The target was the proteic killer suppression protein from Rhodospirillales.

Target sequence: MRDIKHRGLRELFENGQSRYVDKRFQKNALLILDHLDGIADLADCMGVRKFHPLIGNRAGQYAMSVSGNWRITFTWDGKDIVILDLEDYH

Starting minibinder: HLTEEEKEEKKKELIEKYEEEAREKAKEYYIILKRLKKEGIITKKEKNELFELVPKILVEIMNEKLAAAQ

Here is the predicted structure of the unmutated complex.
């Protein structure tokens, strides 16, 4: 994992908590970040937290579910992960 | 006759539907790739390379469906 663009997720990953991430999401979000930090290949995401590609204008991005409609979005460049956002997907 | 807000909401619904279809189809292909690797037909490296391609192909297919439905 090369970068985290979202401040709250970065703080959560570095410190184990962040005031910018709703407390109800922090455990699952941290589990996702720890997993993505440890992958060797995109295939390591299969079956994890509804992992799937995004389409349309978001093509090239992927998502994992945190809880309900909330997801973490990221890119994969064939070598590394960049975490983009924690977003409410409706 | 739809408003611009109604058109945008329908587009979001189609995107959600096709992303779910892509996820379900990727699971089917992943099962096949795991089996081919287990049977020695492909290597672990080949399985991982093909797994990376599957979502890209599915995104292309789903984007074509999205365009056709609009």
């Amino acid at each position: 994992m090369r970068d985290i663009k979202h401040r709250g997720l970065r703080e959560l990953f570095e410190n184990g908590q962040s005031r910018y991430v709703d407390k109800r999401f922090q455990k699952n979000a941290l589990l996702i970040l720890d997993h993505l930090d440890g992958i060797a290949d995109l295939a390591d995401c299969m079956g994890v937290r509804k992992f799937h590609p995004l389409i349309g204008n978001r093509a090239g991005q992927y998502a994992m579910s945190v809880s309900g409609n909330w997801r973490i979005t990221f890119t994969w460049d064939g070598k590394d992960i960049v975490i983009l956002d924690l977003e409410d997907y409706h | 006759h739809l408003t611009e807000e109604e058109k945008e909401e329908k587009k979001k619904e189609l995107i959600e539907k096709y992303e779910e279809e892509a996820r379900e189809k990727a699971k089917e292909y992943y099962i096949i790739l795991k089996r081919l690797k287990k049977e020695g037909i492909i290597t672990k490296k080949e399985k991982n390379e093909l797994f990376e391609l599957v979502p890209k192909i599915l995104v292309e297919i789903m984007n074509e469906k999205l365009a056709a439905a609009q």

All structures and binding outcomes described here were computed, and none was measured.

Trial 1 made the swap L66V in helix 2 of the starting binder, which served as the reference until a variant surpassed it. L66 had grazed target I55 and G56. Computed binding went down. Valine grazed only I55, and its shorter reach or poorer fit to a helix may have been responsible.

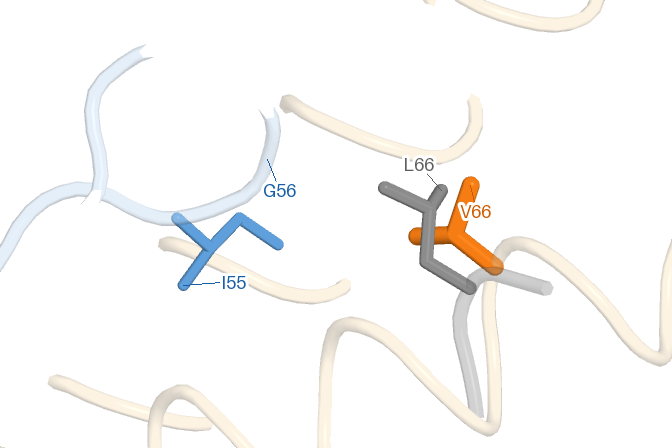
L66V beside target I55 and G56, with the old side chain gray, the new one orange and target residues blue. These views use one predicted model apiece and draw its polar contacts as dashes; the text goes by what most predictions agree on, which may be fewer bonds.

Trial 2 tested M62V in helix 2, where methionine had rested against target I55. The swap was predicted to impair binding severely. The variant could not be placed reliably on the target, suggesting that covering I55 took a longer, more flexible nonpolar side chain.

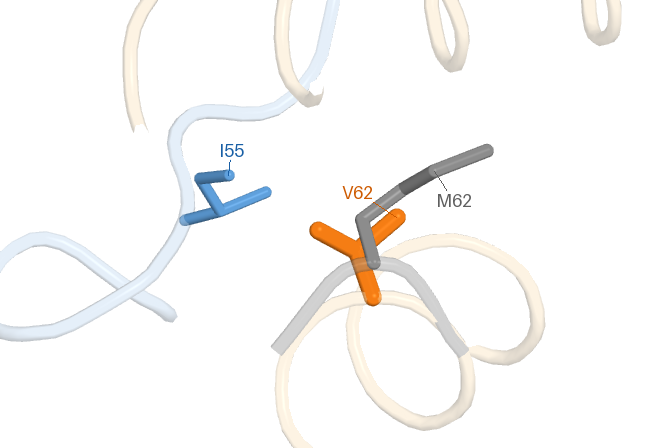
M62V with target I55.

In trial 3, E52D shortened a helix 2 glutamate that lay against target W76 and hydrogen-bonded to it. The swap was predicted to be neutral, and the reference stayed. Aspartate only brushed target L42, W76 and G78, so the hydrogen bond appeared dispensable, although a new contact between binder K34 and target M46 may have compensated.

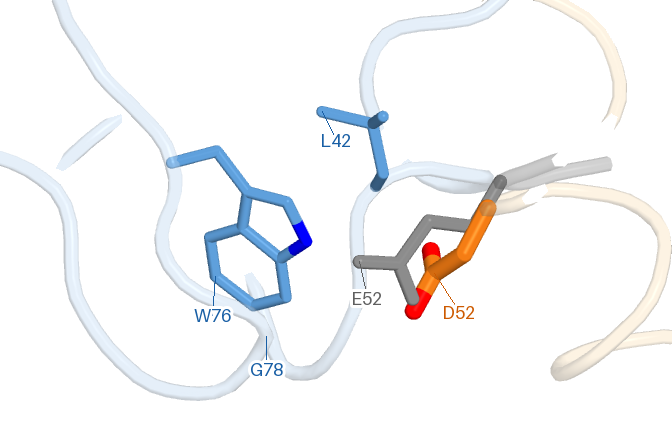
E52D with target L42, W76 and G78.

Trial 4 introduced R23M in helix 1, where arginine had leaned on target K50 and H52. Computed binding hardly moved, and the swap was not kept. Methionine met target M46, F51, H52 and P53, while binder E19 lost its salt bridge to target R71 and hydrogen bond to target Y89. Nonpolar gains perhaps balanced polar losses.

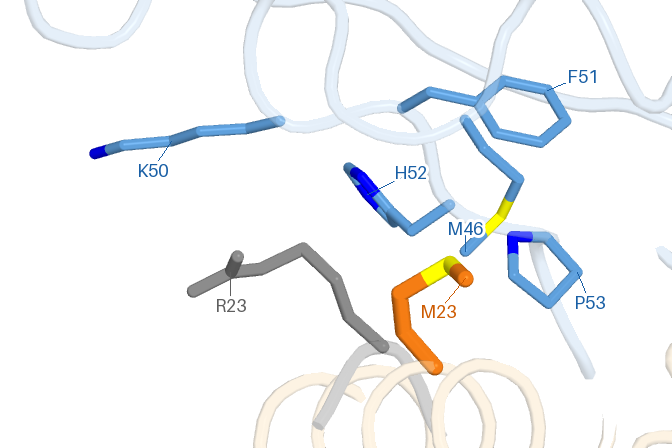
R23M among target M46, K50, F51, H52 and P53.

Trial 5 made K56T at a helix 2 position without lasting target contact. The predicted effect was strongly negative. No dependable binding arrangement emerged. The contacts did not explain this, though threonine, which branches next to the backbone, generally suits helices less well than lysine.

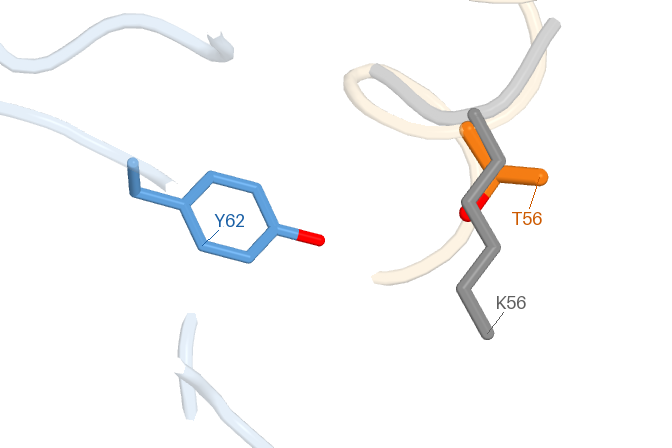
K56T with target Y62.

Trial 6 combined K10R and K25L in helix 1 with E60V in helix 2. None of the old residues had consistently touched the target. The variant greatly outperformed the reference in silico and replaced it. The new residues made no lasting target contacts either, and binder V59 lost its contact with target I55. An effect on the binder's own fold was plausible, but no single swap could be credited.

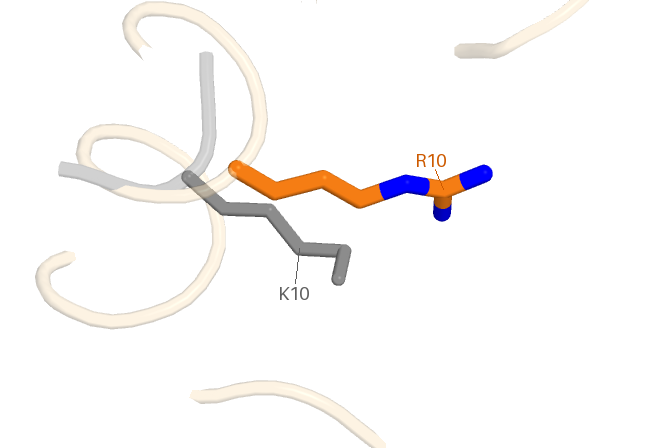
K10R, with no target residue near enough to show.

Trial 7 reversed a charge with R23E, at the arginine lying against target K50 and H52. Computed binding fell sharply. Glutamate touched the same residues, so the contacts offered no explanation. Since uncharged methionine had been tolerated, adding negative charge seemed more costly than removing positive charge.

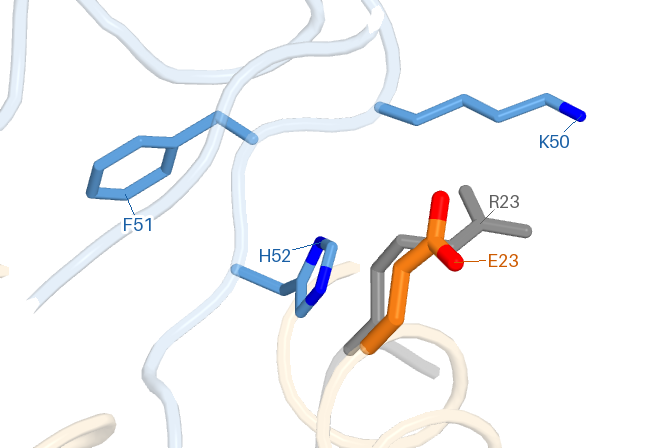
R23E beside target K50, F51 and H52.

Trial 8 joined E19V, E52M and N63Y. In helix 1, E19 had touched target L54 and I55 and hydrogen-bonded to the I55 backbone. In helix 2, E52 had hydrogen-bonded to target W76, and N63 to the backbone of target G56. The set was predicted to be highly deleterious. No reliable complex was modelled. Lost hydrogen bonds or tyrosine's bulk could have contributed, but the effects were inseparable.

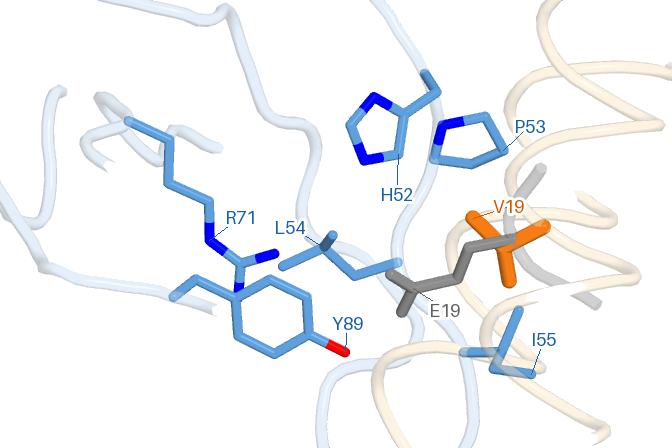
E19V laid onto the reference's pose, with target H52, P53, L54, I55, R71 and Y89.

Trial 9 brought together E16D, K27R and L66P. Helix 1 residues E16 and K27 had contacted target Y89 and M46, respectively, while L66 had skimmed target I55 and G56. The variant underperformed badly in silico, and its placement was uncertain. Proline may have disrupted helix 2, though that swap was not tested alone.

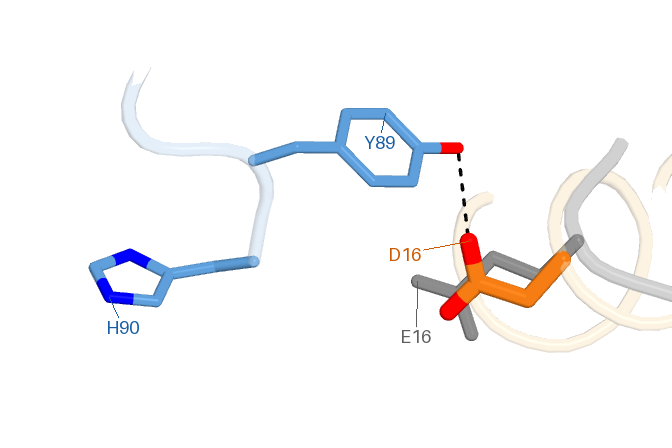
E16D near target Y89 and H90.

Trial 10 made P55L in helix 2, where proline had sat against target P53 and Y62. The swap was predicted to improve binding and entered the reference. Leucine reached target L42, F51 and P53, and binder E52 picked up target L42 as binder F51 lost it. Leucine probably filled this hydrophobic patch better, while also restoring the backbone hydrogen-bond donor that proline lacks.

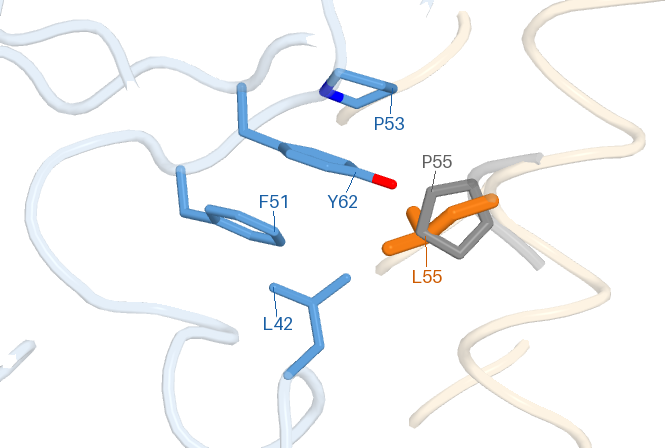
P55L with target L42, F51, P53 and Y62.

Trial 11 tested E19K. The glutamate had contacted target H52, L54 and I55 and hydrogen-bonded to the I55 backbone. Computed binding went down steeply. Lysine still touched L54 and I55 but lost H52 and the hydrogen bond. Its side chain could not accept such a bond, and nearby target R71 may have repelled it.

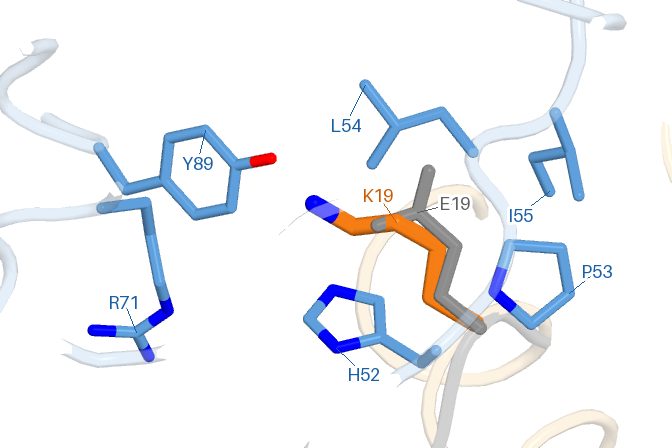
E19K among target H52, P53, L54, I55, R71 and Y89.

In trial 12, E64K reversed a helix 2 charge with no regular partner on the target. The predicted effect was negligible, leaving the reference unchanged. Lysine found no partner either, consistent with a position outside the interface.

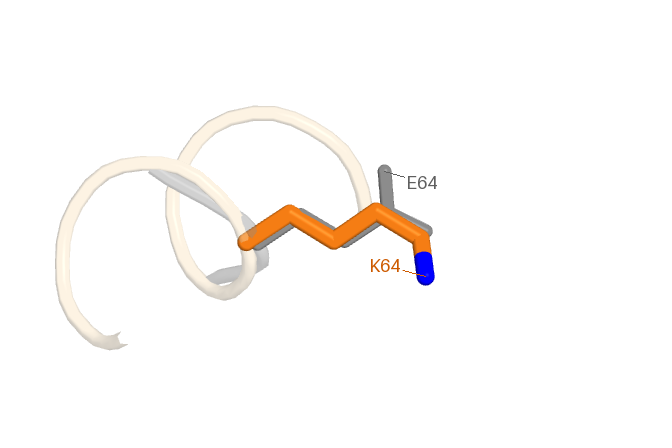
E64K, with no target residue within drawing range.

Trial 13 changed helix 1 through K12A, I15M and A22L. I15 had rested on target I55, while K12 and A22 had just reached target H90 and P53, respectively. Together the swaps were predicted to impair binding. A12 lost its contact, M15 kept target I55, and L22 pressed on target P53, while binder V59 left target A59. The larger leucine might have nudged the binder aside, but its role was not isolated.

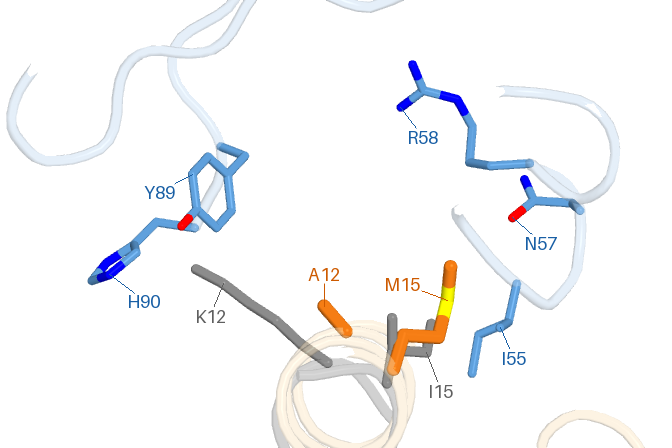
I15M and K12A with target I55, N57, R58, Y89 and H90.

Trial 14 applied R23D to the arginine touching target K50 and H52. The predicted effect was negative. Aspartate retained only H52. As with glutamate, an acid seemed unwelcome here, despite the neighboring target lysine.

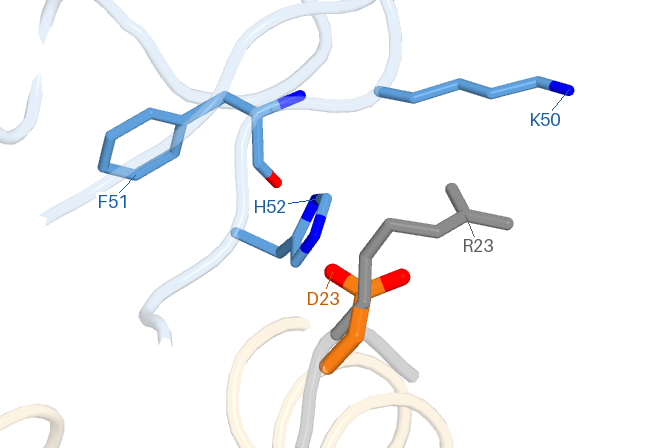
R23D beside target K50, F51 and H52.

Trial 15 made A26W in helix 1, where alanine had lightly touched target M46. This variant underperformed the reference by a wide margin in silico. Tryptophan contacted target F51, H52 and P53, but binder L55 traded target L42 and F51 for Y62, and binder V59 lost target A59. The large ring probably displaced helix 2 from its preferred seat.

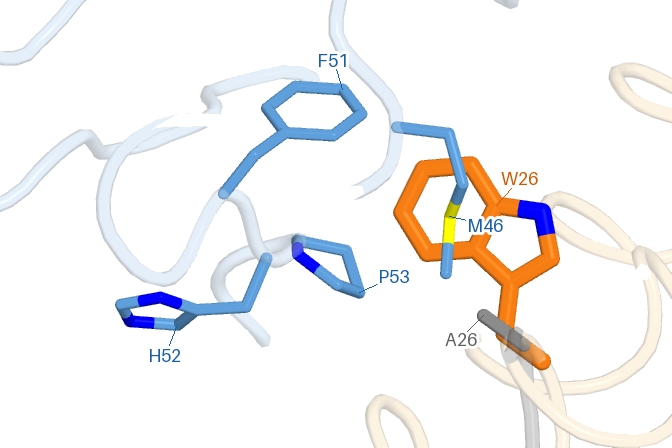
A26W with target M46, F51, H52 and P53.

Trial 16 combined K12L, L55V and N63S. K12 had grazed target H90, L55 had covered target L42, F51 and P53, and N63 had hydrogen-bonded to the backbone of target G56. Computed binding stayed about level, and the set was not adopted. L12 had no stable target contact, V55 retained target L42 and P53, and S63 preserved the hydrogen bond. The smaller residues apparently kept enough of the relevant chemistry.

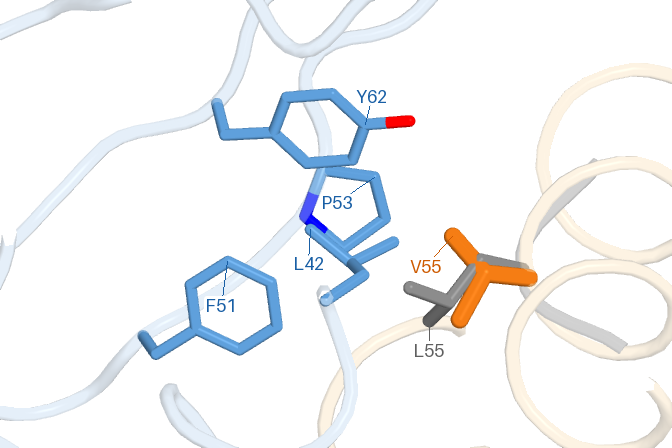
L55V with target L42, F51, P53 and Y62.

Trial 17 introduced K47F in helix 2, where lysine had only brushed target A43. Computed binding went up, and this variant became the reference. Phenylalanine settled against A43, and binder F51 gained contacts with target L42 and F51. The ring likely extended the hydrophobic face of helix 2 over a surface ill suited to a charge.

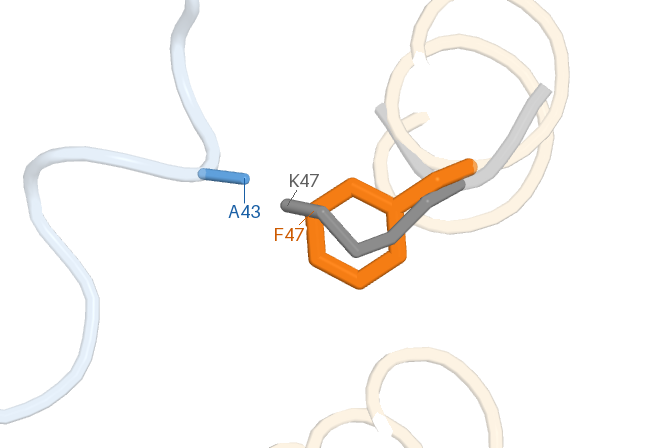
K47F beside target A43.

Trial 18 grouped E19D, N48F and L55E. E19 had engaged target H52, L54 and I55 and formed a salt bridge with target R71. N48 had hydrogen-bonded to target D41, and L55 had covered target L42, F51 and P53. The combination was predicted to be strongly deleterious. The binder docked differently, with D19 lacking a regular partner, F48 against target L30, L31 and D34, and E55 grazing target G16. Placing a charge on the hydrophobic patch while altering polar anchors probably disfavored the original site.

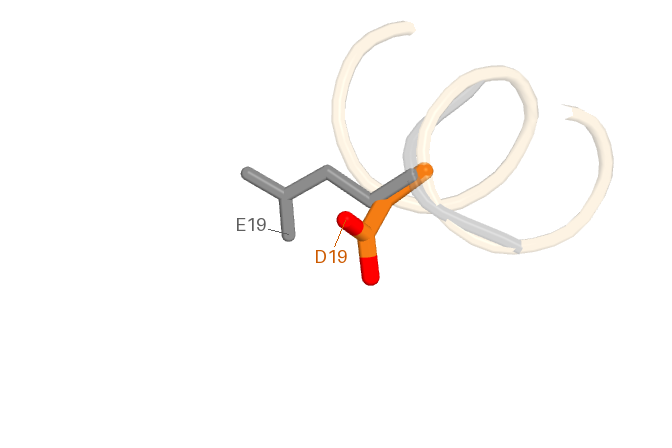
E19D, with the old binder laid onto the variant's pose and no target residue near enough to show.

The best design overall came from trial 17 and carried K10R, K25L, K47F, P55L and E60V. It far outperformed the start in silico, and its interface was predicted with confidence.

Final sequence: HLTEEEKEERKKELIEKYEEEARELAKEYYIILKRLKKEGIITKKEFNELFELVLKILVVIMNEKLAAAQ

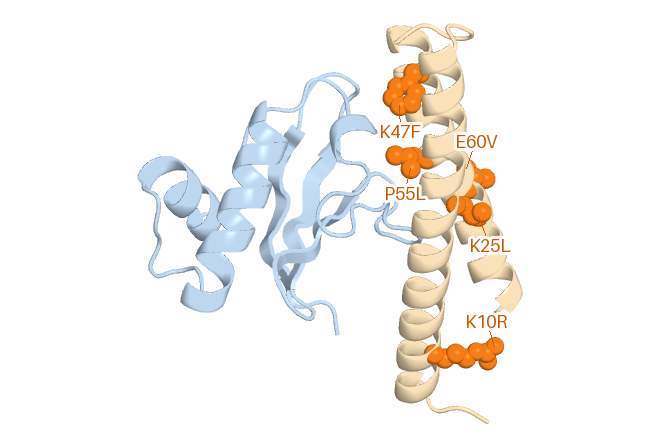
The whole final complex, with the target pale blue, the binder pale orange and side chains differing from the start as orange spheres.

The predictions favored a hydrophobic face on binder helix 2, with aromatic F47 and F51 and aliphatic L55 covering the target patch of L42, A43, M46, F51 and P53. Further along, binder V59 met target P53 and A59, and the long side chain of binder M62 covered target I55. In helix 1, glutamate was preferred at position 19, facing the target's I55 backbone and R71, while position 23 accepted arginine or methionine. Binder I15, E16 and Y30 added packing, and N48, E52 and N63 added hydrogen bonds, though the one from E52 seemed expendable.

The predictions argued against lysine at binder position 19, acids at 23, tryptophan at 26, threonine at 56 and valine at 62 or 66. They also favored R10, L25 and V60 as a set, so positions outside the interface deserved attention too.